Mutating a minibinder against the bacterial UPF0291 protein IMSAG185_00560

Target sequence: MNMEEKIKRINQLYHKSQGEGLTEEEKLEQKNLRAEYAASVRANLRSQLDSITIQKPDGTLVKPGEKQEKDASDSREGTV

Starting binder sequence: SLSPRDKREVRILKRIMKRFLRILEKKPRNKKYAAKVRKIIRLAESGSSASDIMSQISIFLDLLIEDNPEAAEDFRRLMQ

Here is the predicted structure of the unmutated complex.
Amino acid sequence: MNMEEKIKRINQLYHKSQGEGLTEEEKLEQKNLRAEYAASVRANLRSQLDSITIQKPDGTLVKPGEKQEKDASDSREGTV
Amino acid sequence: SLSPRDKREVRILKRIMKRFLRILEKKPRNKKYAAKVRKIIRLAESGSSASDIMSQISIFLDLLIEDNPEAAEDFRRLMQ
């Protein structure tokens, strides 16, 4: 299930909860989907902070934390 | 005292929250969320670290997703 499908399901569960209510399985599904949605939004917010561009003296543009992209192996945990 | 990077991140977070505040203020039903966003903006203006501000945004986001998924989606789109 992609994020757009998860958001649609969250909205469906929200409206159902406002009317007929949720089963216990649906409450668990709602909790899990909400956690995934919140994590995605927090990741986007972090990405906004990491998108700052720094210009080197030679005119080359780099972003703080994008060194992981260049080194691609395992530097992403050092994202600033 | 905040580092130059932390000051920059706080400035970005404050800008994002001010944009979301304007979105919330368009609908009277969002007054309670606008008040919470104003508290976060005041935190950013009072010298809090980016980490502290991110933590408060995360707490607010969890509440928003549960209480008003439409408003949460407005916040998510802002960061697209």

All structures and binding outcomes here are a model's predictions, not measurements.

The first candidate carried p.Glu66Lys and p.Ala72Ser, and its predicted binding was weaker than the parent sequence's. Lys66, in the binder's third helix, still lay against target Arg34 but lost a backbone hydrogen bond to it, while Ser72 met target Tyr37 more fully. Placing lysine beside arginine may have been unfavorable, though neither mutation was tried alone.

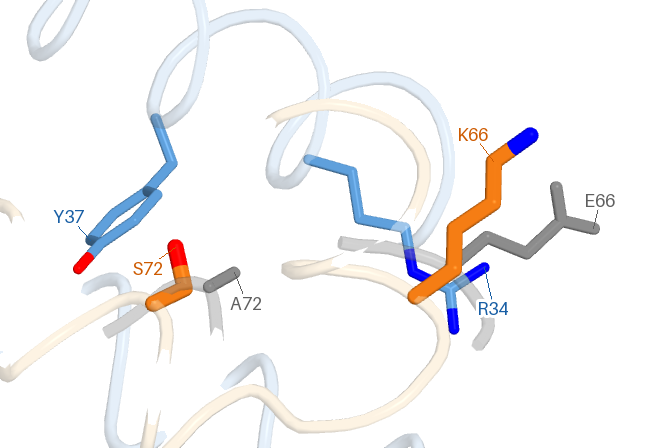
The p.Glu66Lys and p.Ala72Ser sites with target Arg34 and Tyr37, showing old side chains in gray, new ones in orange and target residues in blue. These views use one predicted model apiece and draw its polar contacts as dashes; a bond that most other predictions lack is treated as absent in the text.

On its own, p.Ile65Glu was expected to reduce affinity sharply. Ile65 had rested on target Tyr37, Ala38 and Arg34, and with glutamate the model found no reliable binding arrangement. Despite the nearby arginine, this site probably needs a hydrophobic side chain, since burying a charge is costly.

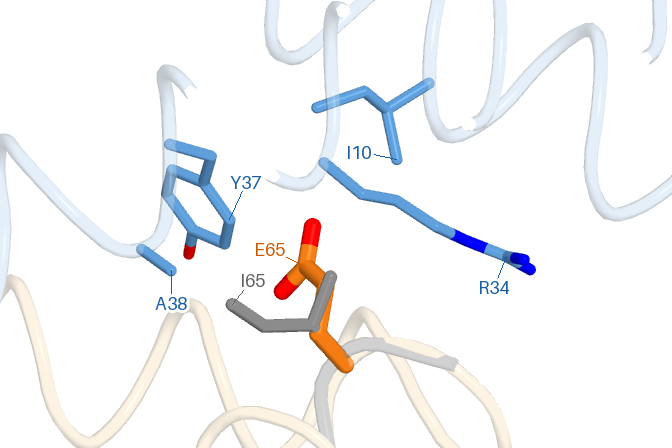
The p.Ile65Glu variant overlaid on the parent's pose, with target Ile10, Arg34, Tyr37 and Ala38.

Combining p.Leu13Val, p.Ala72Ile and p.Arg76Lys made binding far less likely, by the model. The shorter Val13 kept target Leu49 but lost Leu45. Ile72 reached target Ile7 and Tyr37, while Lys76 gave up Ile7 and Val41 and formed a salt bridge with target Glu4. The new contacts apparently could not make up for the lost packing.

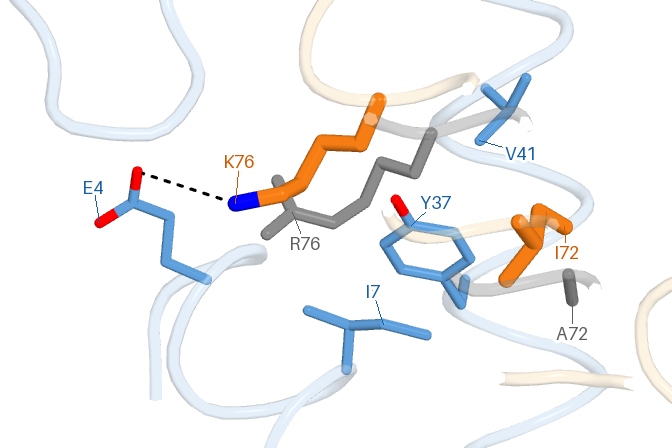
The p.Arg76Lys and p.Ala72Ile sites with target Glu4, Ile7, Tyr37 and Val41.

With p.Arg5Thr and p.Arg76Met, predicted binding was essentially unchanged, and the parent sequence was kept. Thr5 lost arginine's salt bridge with target Asp50 but also escaped the like charge of target Arg46. In a shifted pose, Met76 held target Tyr37 and Val41 and traded Ile7 for Met3 and Asn44. Gains and losses may have canceled.

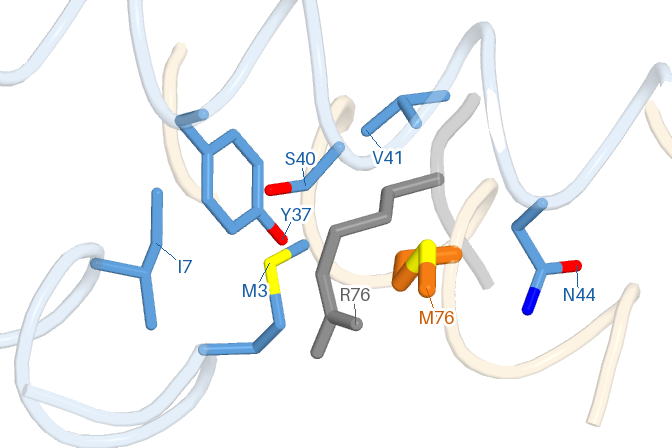
The p.Arg76Met site with target Met3, Ile7, Tyr37, Val41 and Asn44.

The pair p.Arg5Glu and p.Ile65Asp gave much weaker predicted binding. No trustworthy pose emerged. Aspartate at binder position 65 plausibly repeated glutamate's problem, although reversing the charge that had paired with target Asp50 could have contributed.

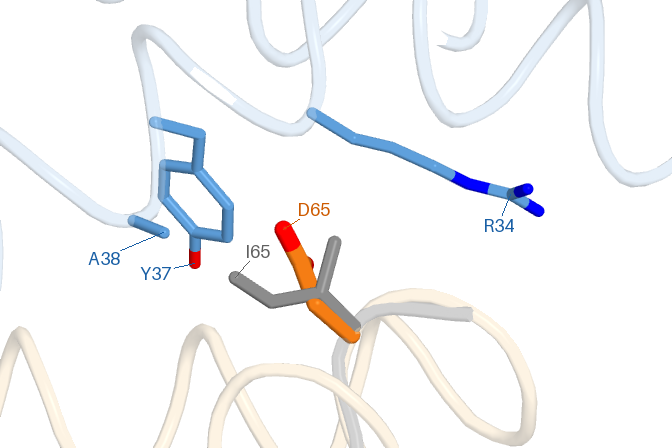
The p.Ile65Asp site overlaid on the parent's pose, with target Arg34, Tyr37 and Ala38.

A candidate with only p.Phe75Gln was far less likely to bind, by the model. Phe75, in the binder's fourth helix, had covered target Val41, and glutamine left the complex without a dependable pose. A polar amide is a poor substitute for an aromatic ring against valine, and it may also have loosened the binder's own core.

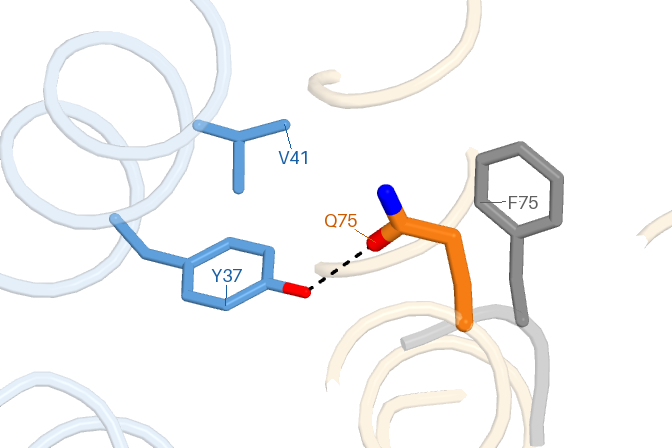
The p.Phe75Gln site with target Tyr37 and Val41.

Together, p.Arg5Gln, p.Ile57Ala and p.Ile65Met were expected to reduce affinity greatly. Gln5 lost the bridge to target Asp50, and Ala57 no longer reached target Leu45. Met65 kept target Arg34 and Tyr37, exchanged Ala38 for Ile10, and added a backbone hydrogen bond to Arg34. Since it stayed well engaged, the cost may have come from the other positions.

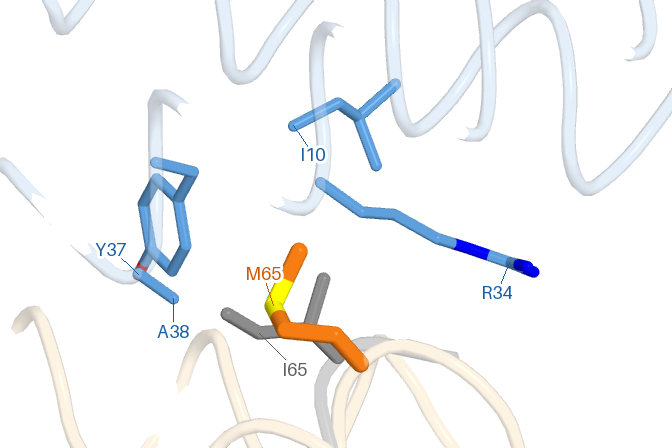
The p.Ile65Met site with target Ile10, Arg34, Tyr37 and Ala38.

Predicted binding was weaker with p.Leu61Met, p.Asp62His and p.Glu73Ile. Met61 retained target Val41 but not Ala38. His62 only grazed target Ala38, giving up aspartate's salt bridge with Arg42, and Ile73 swapped hydrogen bonds to target Tyr37 for contact with Ile7. Losing these polar partners is a reasonable explanation, but the mutations could not be judged separately.

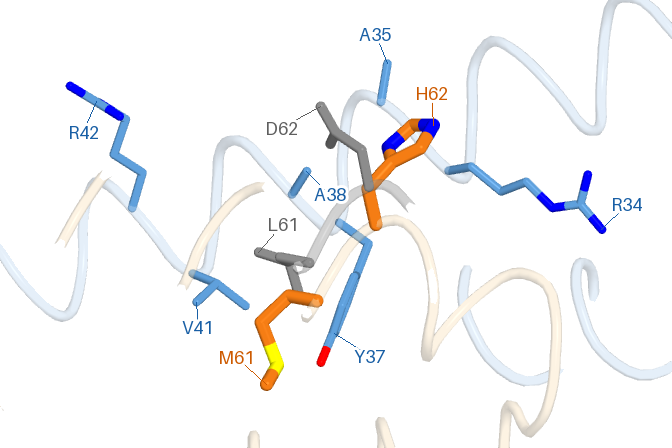
The p.Leu61Met and p.Asp62His sites with target Tyr37, Ala38, Val41 and Arg42.

Next came p.Arg5His, p.Leu13Phe and p.Gln80Asn, which gave far weaker predicted binding. His5 left target Asp50 to hydrogen-bond with Thr53, Phe13 kept leucine's contacts with target Leu45 and Leu49, and Asn80 gained a hydrogen bond to target Asn44. The pose moved, and binder Glu9 lost its salt bridge with target Arg46. The bulkier ring may have disturbed the fit, but the contacts did not single out a cause.

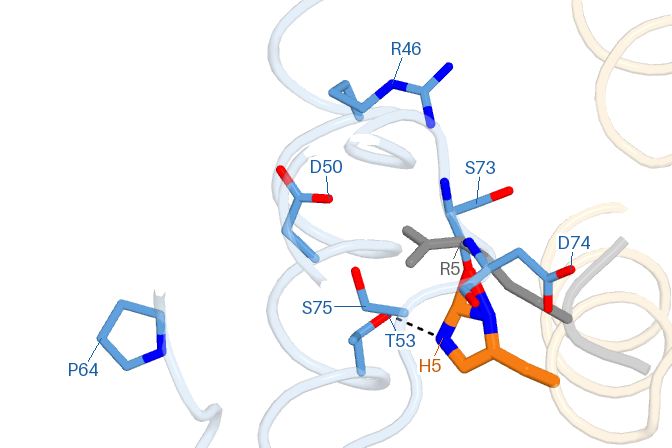
The p.Arg5His site with target Arg46, Asp50 and Thr53.

The mutations p.Glu9Gln and p.Met79Leu were expected to enhance affinity, and this candidate became the parent sequence. Gln9, in the first helix, stayed on target Leu49, shedding both a salt bridge with Arg46 and a close approach to the like charge of Asp50. Binder Arg5 also ceased to crowd target Arg46. Leu79 preserved methionine's contact with target Leu45 and backbone hydrogen bond to Gln48. Less repulsion or a snugger leucine could account for the gain.

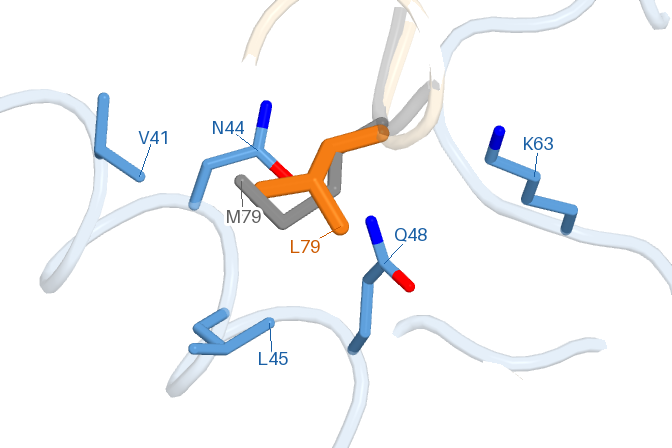
The p.Met79Leu site in the superimposed binders, with target Val41, Asn44, Leu45 and Gln48.

Adding p.Gln9Arg and p.Ile65Phe made the binder much less likely to bind, by the model. Arg9 gained a salt bridge with target Asp50, but Phe65 left target Arg34 and reached Val41. The pose shifted, and binder Leu61 lost its own contact with target Val41. The ring may have been too large for this site, displacing a neighbor.

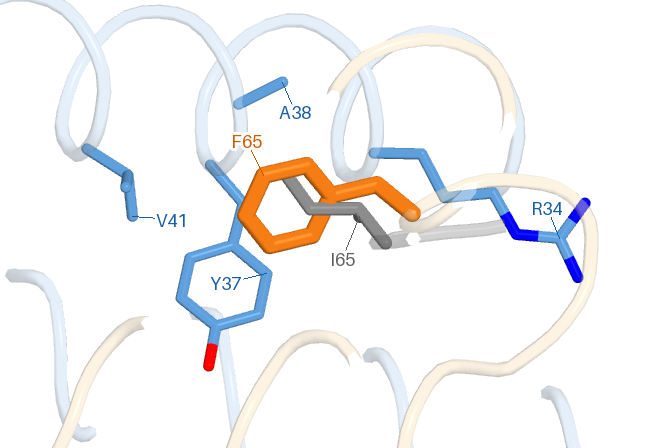
The p.Ile65Phe site with target Arg34, Tyr37, Ala38 and Val41.

The single mutation p.Leu61Ile weakened predicted binding. Isoleucine touched target Ala38 and Val41 just as leucine had, and binder Leu79 even gained target Asn44. The contacts therefore did not explain the decline.

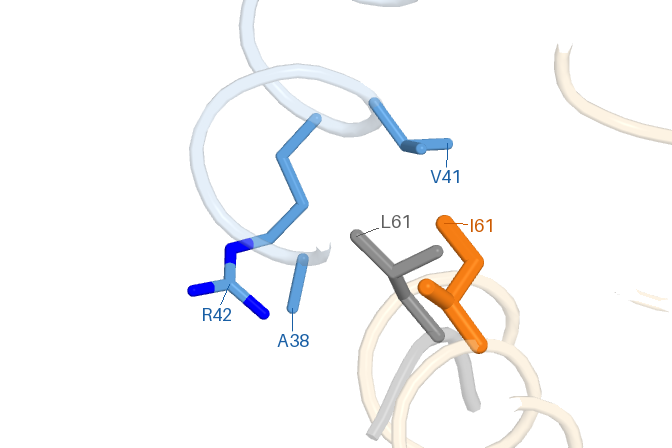
The p.Leu61Ile site with target Ala38, Val41 and Arg42.

A candidate joining p.Val10Ile, p.Leu13Ile and p.Leu61Ile was expected to reduce affinity. Binder position 10 made no lasting contact with either side chain, and Ile61 again met target Ala38 and Val41. Ile13 held target Leu49 but lost Leu45, as valine had. Because p.Leu61Ile was already unfavorable in this parent sequence, the other mutations need not have been responsible.

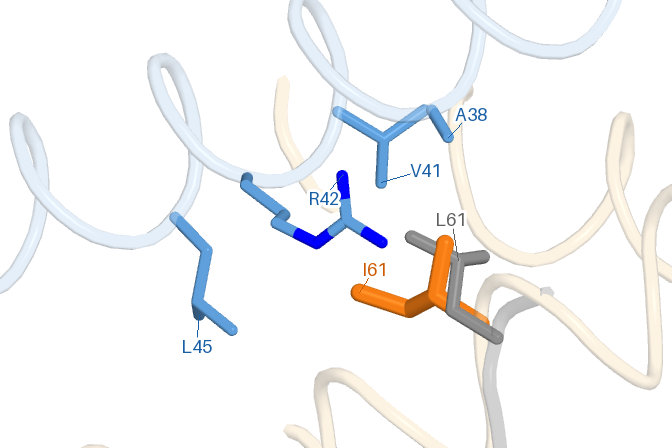
The p.Leu61Ile site with target Ala38, Val41, Arg42 and Leu45.

With p.Glu66Leu and p.Arg77Met, the binder was less likely to bind, by the model. Binder position 77 stayed clear of the target before and after. Leu66, like lysine earlier, lay against target Arg34 without the backbone hydrogen bond. Both results suggested that glutamate suits this positively charged neighbor, though each involved a second mutation.

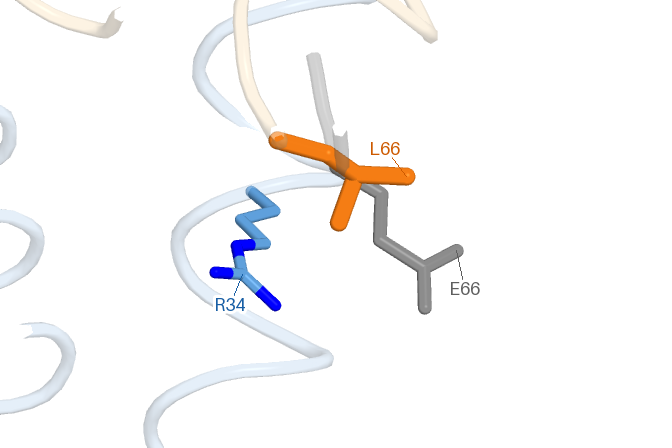
The p.Glu66Leu site with target Arg34.

Introduced alone, p.Arg76Tyr strengthened predicted binding and was carried into the parent sequence. Arg76 had by then been bridging to target Glu4 while lying on Ile7, Tyr37 and Val41. Tyrosine kept Ile7 and Tyr37, released Val41 and added Met3, and binder Arg77 took over the bridge to target Glu4. Binder Phe75 also gained target Leu45, though binder Ile57 lost it. The broad ring probably suited the hydrophobic face of the target's first helix, covering Met3 and Ile7 together, which methionine had not done.

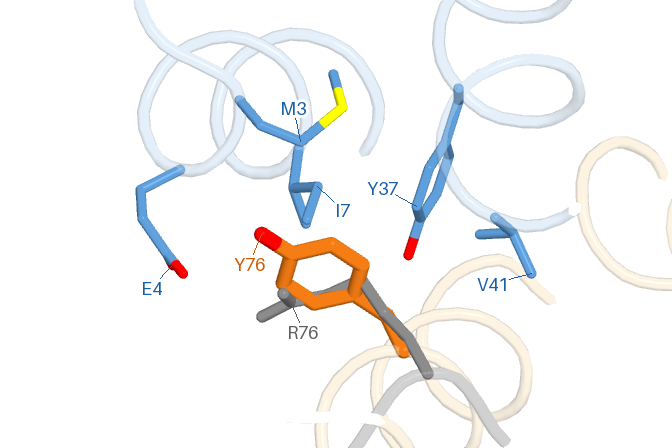
The p.Arg76Tyr site with target Met3, Glu4, Ile7, Tyr37 and Val41.

The combination of p.Leu13Ile, p.Tyr33Phe and p.Leu61Ile was expected to enhance affinity, and it became the parent sequence. Ile13 kept target Leu49, position 33 in the binder's second helix remained off the interface, and Ile61 added target Tyr37 to Ala38 and Val41. Binder Ile65 traded target Ala38 for Ile10, binder Pro69 and Glu70 engaged target Asn11, and binder Tyr76 left target Tyr37. Both isoleucines had appeared in a less favorable candidate, so their effect seemed to depend on context, perhaps on Tyr76 or on Phe33 altering the binder's internal packing.

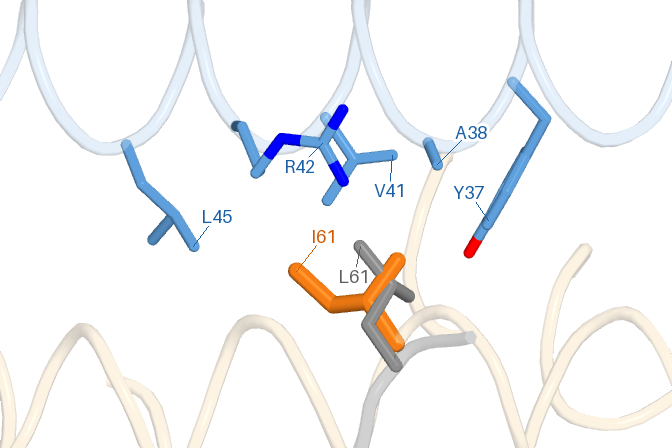
The p.Leu61Ile site with target Tyr37, Ala38, Val41, Arg42 and Leu45.

Predicted binding became far weaker with p.Ile65Glu and p.Tyr76Arg. Glu65 stayed against target Arg34 and Tyr37 but lost Ile10. Arg76 regained target Tyr37 and Val41 at the expense of Met3, and binder Ile16 and Ile61 lost target Leu45 and Tyr37, respectively. The result agreed with the earlier single mutations at both positions.

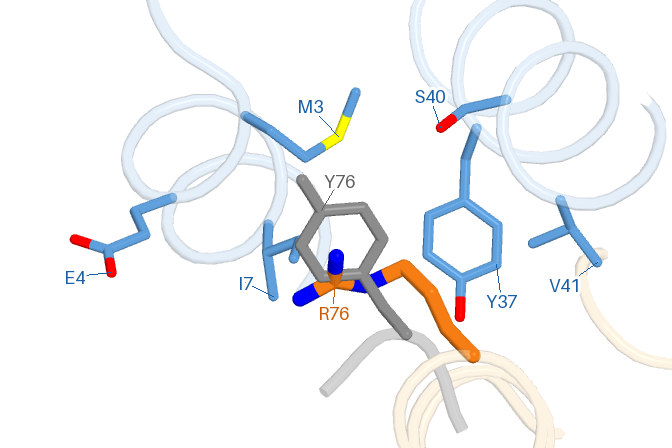
The p.Tyr76Arg site with target Met3, Glu4, Ile7, Tyr37 and Val41.

The mutations p.Ile61Met and p.Leu79Lys were expected to reduce affinity substantially. Met61 held only target Val41, letting go of Tyr37 and Ala38. Lys79 touched target Gln48 but lost the backbone hydrogen bond to it, along with Val41 and Leu45. The salt bridge from binder Asp62 to target Arg42 also disappeared. A charged side chain probably fitted poorly on this hydrophobic stretch, though methionine may have shared the blame.

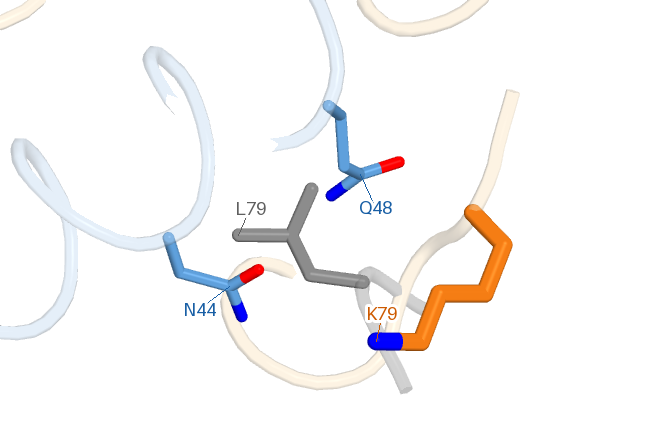
The p.Leu79Lys site in the superimposed binders, with target Asn44 and Gln48.

The best design overall carried p.Glu9Gln, p.Leu13Ile, p.Tyr33Phe, p.Leu61Ile, p.Arg76Tyr and p.Met79Leu. Its predicted binding was far stronger than the starting binder's, and its interface was modeled with confidence.

Final binder sequence: SLSPRDKRQVRIIKRIMKRFLRILEKKPRNKKFAAKVRKIIRLAESGSSASDIMSQISIFIDLLIEDNPEAAEDFYRLLQ

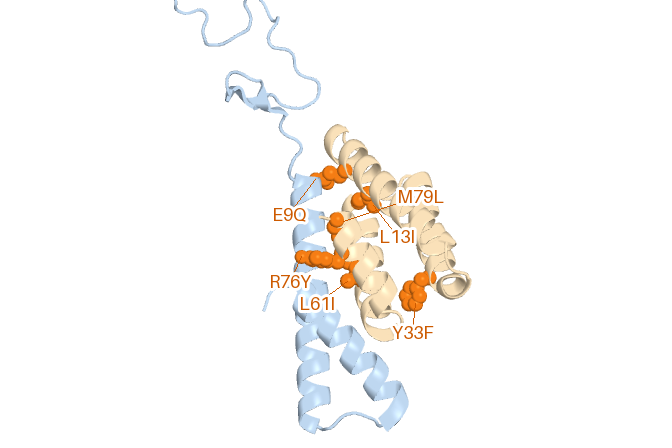
The final complex, with the target in pale blue, the binder in pale orange and side chains that differ from the start as orange spheres.

For this target, the predictions favor hydrophobic coverage along the helical face bearing Tyr37, Ala38, Val41, Leu45 and Leu49. Binder Ile65 and Phe75 have the clearest support, as a charged replacement for the first or a polar one for the second was very costly on its own. Binder position 61 favors leucine or isoleucine depending on context, and position 79 suits leucine. Binder Ile12, Ile13, Ile16 and Met54 cover the target's Leu45 and Leu49 end, while tyrosine is favored over arginine at binder position 76, against target Met3 and Ile7.

At the edges, the predictions favor keeping binder Asp62 opposite target Arg42 and binder Glu66 beside target Arg34, with a neutral glutamine at binder position 9 near the target's mixed charges, though these preferences come from combined mutations. They argue against charges at binder positions 65 and 79 and, less firmly, against an aromatic ring at 65 or methionine at 61. A new salt bridge or hydrogen bond is not expected to make up for disturbed hydrophobic packing.